Nanobody substitutions at the interface with the flagellar secretion chaperone FliS

Target, FliS from Craterilacuibacter sinensis: MQQAYGSSALQTEVEVASPHKLVLMLFDGALQAIRLAKVQMAQGKVAEKGQLIGKAVSIVDEGLRNSLDIAQGGELAVNLSGLYEYCTRRLLQANLDNDAAALDEVSALLDEVRSAWVEIGRKPNPAEAQMQATADAGI

Starting binder, a nanobody (VHH) of 117 residues: QVQLVESGGGLVQAGGSLRLSCAASGISSLIVIMAWYRQDPGKQRALVARIDLIDNTDYDDSVKGRFTISRDNAKNTVHLQMNSLKPEDTAVYYCNALRAPKFKQYWGQGTQVTVSS

The predicted pose of the binder on its target:
């Protein structure tokens, strides 16, 4: 049989971390890069700061934003995509302006979304998880 | 278009050391996890060690304290320092990388490690 069906039907596929855990790693990676960039910025280490801000931008845009399913996620996915786009613009502006407050702003926004993502993974009941996602979207 | 190239395998006496290296090329996307797997004849590949974006590591119990996974800061390169090697460590070792956003896995061609008594 050809590999024509989804991963749930491929019982022998090598398993890595769950999709929920992998998204959490993206949040943690972005937050760490921003924290380290703030330290390098305060020390006047321009190249190191720029590399770390670039890493954070890549994680937010290529990782978090590009992983969104707009067709299935509806208004929530659209709103998160806009938030992530805002975050990348603020990070790039913070890099140009050496603006530590902008880094703190993005960290706070990403940590808020990260916290909601952690809560979804703690819900063992599918009905509970769907109710939480609906509440987070303000529906 | 993504390639993983392993190096550093070979023949070594029990108690010796090897350092495996894996360089990723052709990747324009974010790598979330890099890992080493081993494959014994007739068995499925098994995780040996992995490292994530913030250097959290995870090891198989049989190698804890003997093997160390690390990543070069400036490169998409992962290393496995293998100390106190035992004949049961003999296997083909594969480099694995997992990239965002689709979390697609990429594999190297493998490198043979042979530990003689």

The site on FliS is mostly helical. Target residues L22, V23, M25, L26 and I59 form a hydrophobic surface, with polar and charged residues such as D28, Q32, K55, E62, N66 and S67 nearby, and a loop adds V14 and V16. The starting nanobody meets this site with all three of its complementarity-determining regions (CDRs) and part of its framework.

Every structure and binding effect described here is computed, and none has been measured. Residues are numbered sequentially along each chain, not by an antibody scheme. Each mutant is built on and compared with the current lead, meaning the best design up to that point, and all substitutions are in the binder.

Mutant L98→D is predicted to be affinity-lowering. In the starting design, this CDR3 leucine rests against target V16 and L22, whereas the aspartate mutant cannot be placed on the target with confidence. A carboxylate is costly to strip of water, and two aliphatic neighbours probably offer it nothing in return. The starting design remains the lead.

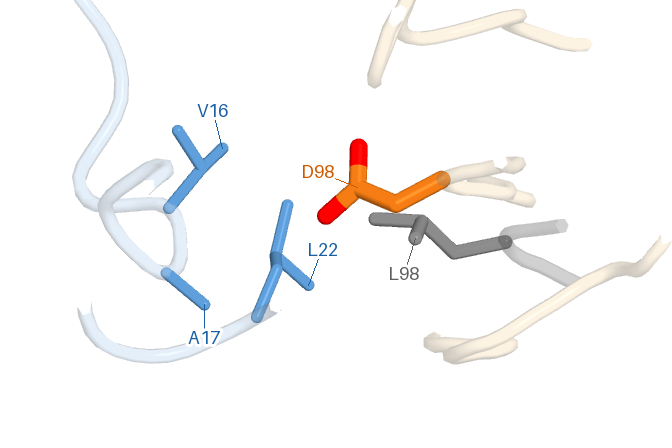
L98→D is shown with the old side chain in gray, the new one in orange and target residues V16, A17 and L22 in blue. Throughout, dashed lines are the polar contacts of just the one model drawn; some don't hold up in repeat predictions, and the text doesn't count them.

Relative to the current lead, L98→V is predicted to favor complex formation with FliS. Valine touches the same target residues as leucine, V16 and L22, so the list of contacts does not explain the gain. One possibility is that a side chain branched at the β-carbon, with fewer conformations to lose, settles more readily against this hydrophobic pair. The mutant becomes the current lead.

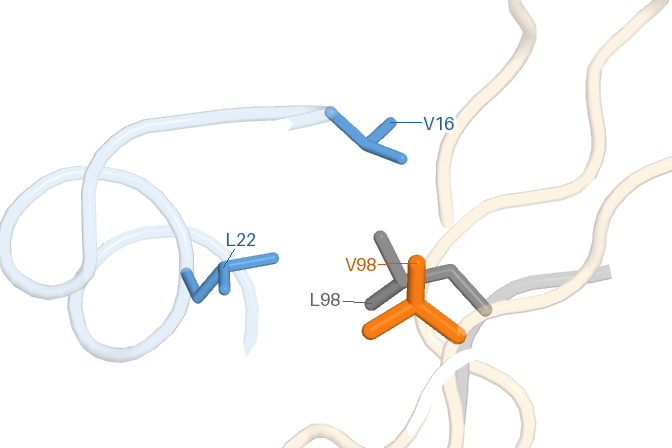
L98→V is shown beside target V16 and L22.

After L30→F + N96→K, the binder is expected to bind far more loosely. In the lead, L30 of CDR1 lies against target I59, and N96 of CDR3 only grazes target V16. No reliable bound arrangement emerges for the mutant. The larger ring may fit poorly, or the lysine may bring a charge too near a nonpolar surface, but the two effects cannot be separated. Neither substitution is kept.

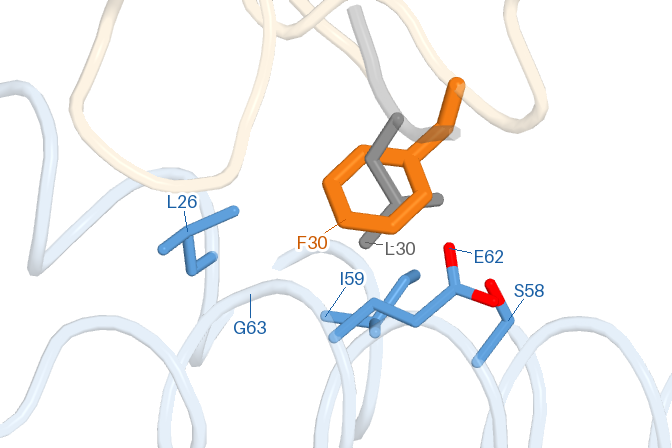
L30→F is shown with target L26, S58, I59, E62 and G63.

The L53→I + K102→D mutant's computed affinity for FliS increases. In CDR2, residue 53 exchanges a contact with target L26 for contacts with M25 and I59, staying on the hydrophobic surface. Residue 102 in CDR3 makes no lasting contact as either lysine or aspartate. The new packing is a plausible cause, although the charge reversal could also matter through loop shape or longer-range electrostatics. Both substitutions pass into the current lead.

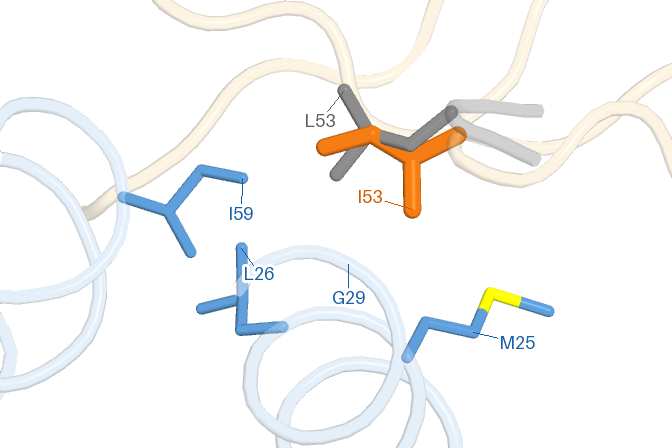
L53→I is shown with target M25, L26, G29 and I59.

With F103→Y installed, the nanobody is predicted to be a far inferior binder. The CDR3 phenylalanine sits on target L22, V23 and L26. Tyrosine keeps these partners, reaches target S67 and P126, and forms a hydrogen bond to the backbone of target G63. The added contacts do not account for the loss, though burying the hydroxyl may cost more than its hydrogen bond repays. F103 stays.

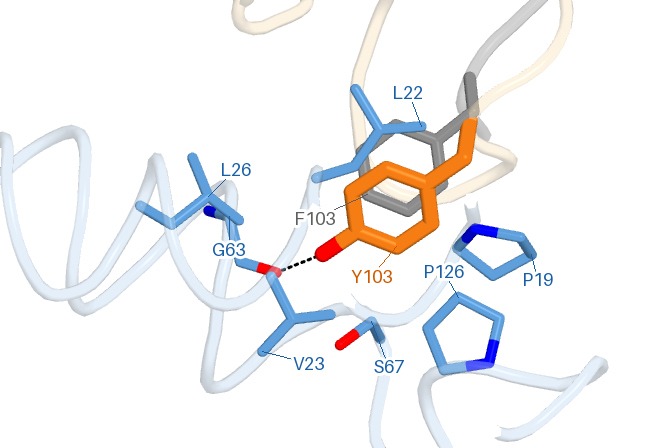
F103→Y is shown among target residues including L22, V23, L26, G63, S67 and P126.

In the D52→Y mutant, modelled recognition of FliS is poorer than in the current lead. This CDR2 position touches target M25 with either side chain, so the aromatic ring finds no new partner. The contacts leave the decline unexplained, although the small aspartate may help to shape the loop. The lead keeps D52.

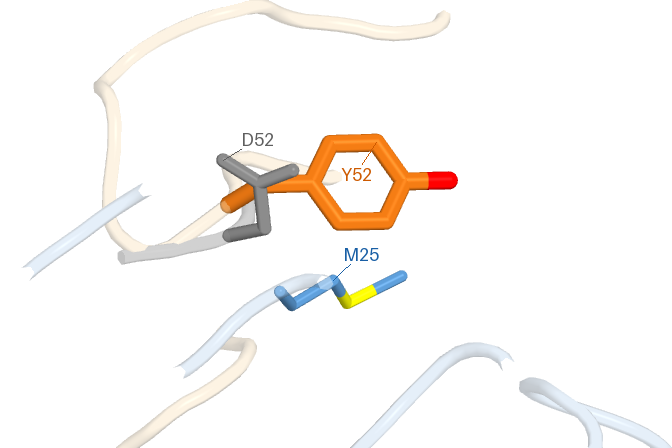
D52→Y is shown next to target M25.

Mutant F103→L is predicted to be strongly affinity-lowering. Where phenylalanine spans target L22, V23 and L26, leucine reaches only L22. Together with the tyrosine result, this suggests that the spot suits a broad, wholly nonpolar ring, and that hydrophobicity alone is not enough. The substitution is dropped.

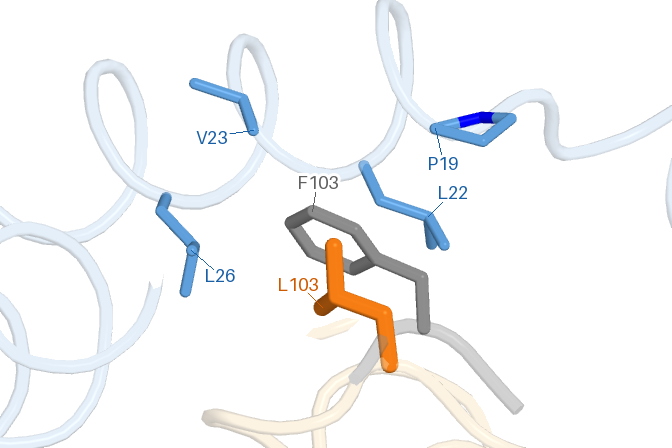
F103→L is shown with target P19, L22, V23 and L26.

Compared with the current lead, V98→I is predicted to leave complex formation roughly unaffected. Isoleucine still lies against target V16 and L22, although the binder shifts on the target. Valine and isoleucine are both β-branched, which fits the idea that shape matters more here than one extra carbon. With no clear gain, the lead retains valine.

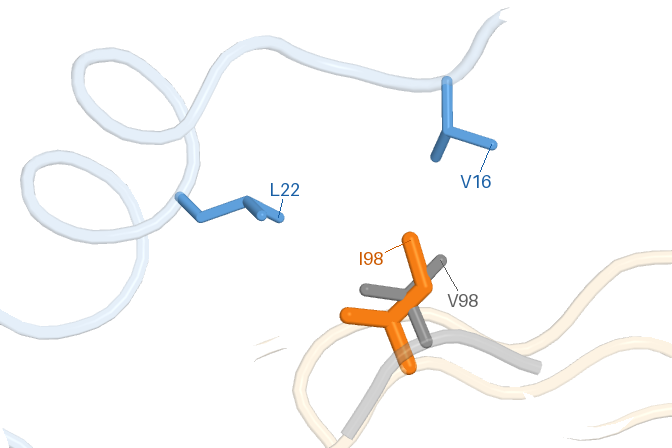
V98→I is shown beside target V16 and L22.

After A100→S + F103→L, binding is expected to be much looser. In the lead, both CDR3 residues touch target L26, and F103 also covers target L22 and V23. The mutant has no dependable modelled placement. Since F103→L causes a large loss alone, it may be sufficient here, and the effect of the more polar serine remains unknown. Neither is carried forward.

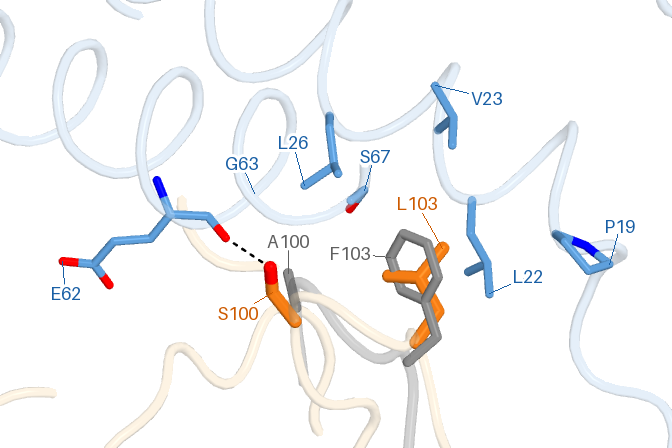
A100→S + F103→L is shown with target residues including L22, V23, L26, G63 and S67.

The I33→L + I53→D mutant's predicted affinity decreases sharply. Residue 33 in CDR1 keeps target M25 but trades L22 for V16. Residue 53 gives up its packing against target M25 and I59 and forms a salt bridge with target K55. An ion pair competing with water may be a poor replacement for that nonpolar contact, but the change at 33 could share the blame. The lead is unchanged.

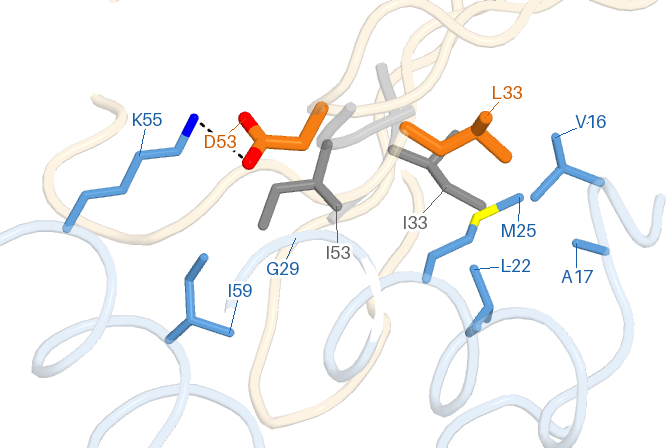
I33→L + I53→D is shown with target residues including V16, L22, M25, K55 and I59.

With P101→K in place, the nanobody is computed to be a much weaker binder. The CDR3 proline fits against target N66 and S67, while lysine merely brushes those residues and target E62. Elsewhere, binder R50 now comes close to target K21, bringing two positive charges together. Proline restricts the backbone, so its removal may also loosen the loop that presents F103. P101 is retained.

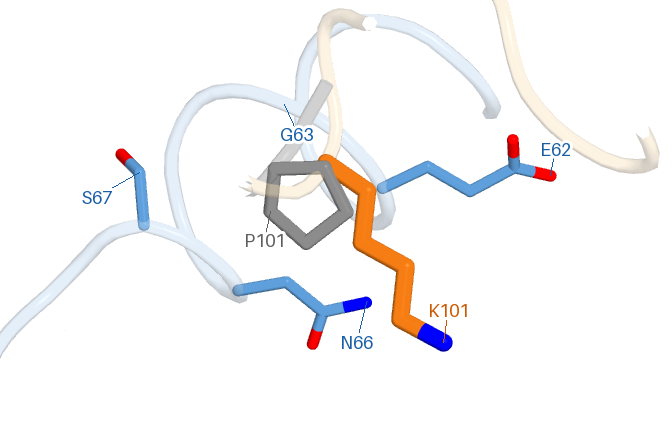
P101→K is shown with target E62, G63, N66 and S67.

In the S28→Y + L30→Y mutant, predicted recognition of the target is far poorer than in the current lead. In CDR1, S28 has no stable partner, and its replacement only skims target E62. Y30 keeps the leucine's contact with target I59 and adds S58, while binder A100 gains a contact with target G63. These contacts offer no clear reason for the loss. Both mutants with an aromatic ring at 30 fare badly, hinting at a size limit, but each carries a second substitution. The pair is discarded.

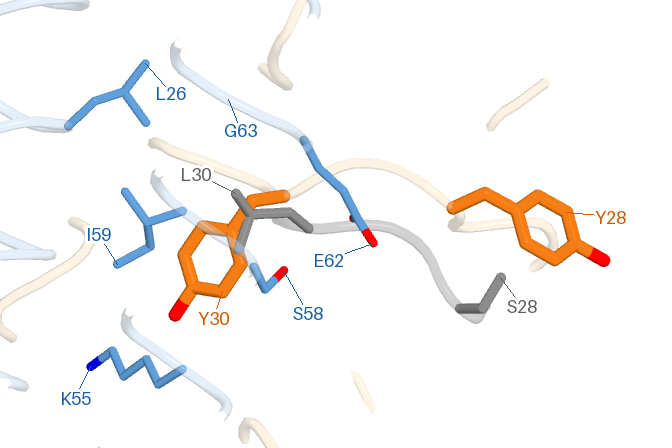
S28→Y + L30→Y is shown with target L26, K55, S58, I59, E62 and G63.

Mutant R50→I + Q105→E is predicted to lower affinity greatly. R50 in CDR2 has no persistent contact with FliS, and isoleucine there scarcely reaches target V16. Q105 in CDR3 rests on that same valine, whereas glutamate holds no steady contact. The binder also moves, and its I54 loses touch with target D28. A new charge beside the nonpolar target loop may be unfavorable, though losing the arginine could matter as well. Neither substitution is adopted.

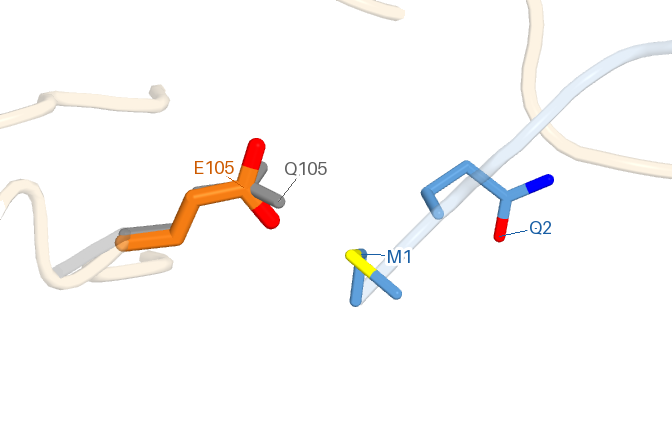
Q105→E is shown with target M1 and Q2, with the old binder superimposed on the new pose.

Relative to the current lead, I54→R is predicted to favor complex formation. The CDR2 isoleucine lies against two polar target residues, D28 and Q32. Arginine instead packs against target M25 and D28 and forms a salt bridge with D28. It probably suits this boundary because its aliphatic stem can lie along the hydrophobic surface while its charged tip meets the carboxylate. This mutant becomes the current lead.

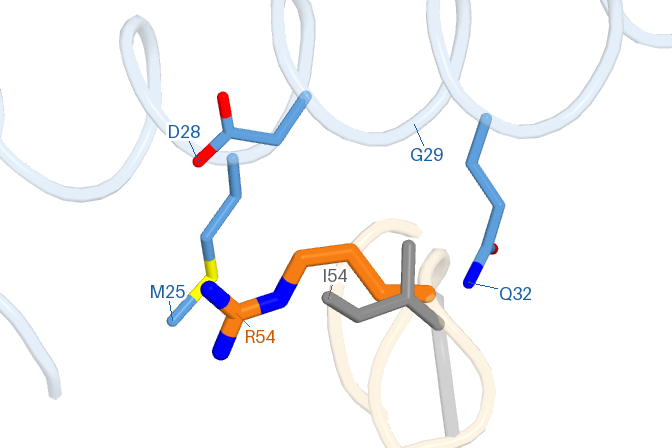
I54→R is shown with target M25, D28, G29 and Q32.

After I53→Y, the nanobody is expected to bind far less tightly. In the lead, I53 sits against target M25 and I59, and its backbone makes a hydrogen bond to target K55. The tyrosine mutant yields no trustworthy model of the complex, so its contacts are unknown. The ring may be too bulky for a space that accepts leucine or isoleucine. I53 stays.

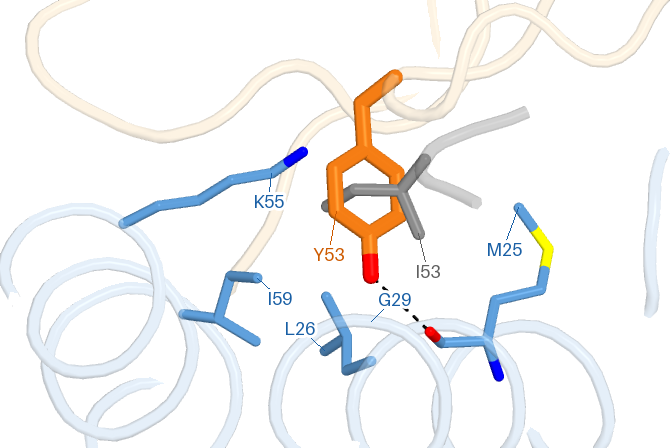
I53→Y is shown with target M25, L26, G29, K55 and I59.

The best design overall carries L53→I + I54→R + L98→V + K102→D. It is predicted to bind far better than the starting nanobody, and its interface is modelled with confidence.

Final sequence: QVQLVESGGGLVQAGGSLRLSCAASGISSLIVIMAWYRQDPGKQRALVARIDIRDNTDYDDSVKGRFTISRDNAKNTVHLQMNSLKPEDTAVYYCNAVRAPDFKQYWGQGTQVTVSS

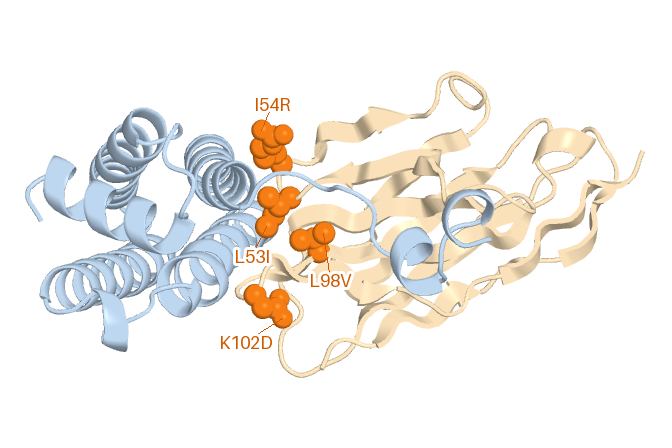
The whole final complex is shown with FliS in pale blue, the nanobody in pale orange and the side chains that differ from the start as orange spheres.

The predictions favor a binder that covers the hydrophobic helical surface of FliS with closely fitting nonpolar side chains. At binder position 103 they prefer phenylalanine, spanning target L22, V23 and L26, to either tyrosine or leucine. At 98 they favor valine or isoleucine against target V16 and L22. At 53 an aliphatic residue appears to suit, although the gain with isoleucine is seen only alongside K102→D. Binder L30, V32 and I33 complete the cover, while Y37, Q105 and W107 hold the target loop at V14, with Q105 hydrogen bonding to its backbone.

At the polar margin, the predictions favor proline at 101 against target N66 and S67, and arginine at 54 paired with target D28. Binder D55 forms a further salt bridge with target K55 in the final model. They argue against aspartate at 98, lysine at 101 and tyrosine at 52 or 53, and, less certainly because the evidence comes from double mutants, against acids at 53 or 105 and aromatic rings at 30. Extra bulk and extra contacts are no guarantee of a predicted gain: the favored design keeps the centre nonpolar and places charge at the edge, where FliS offers an opposite one.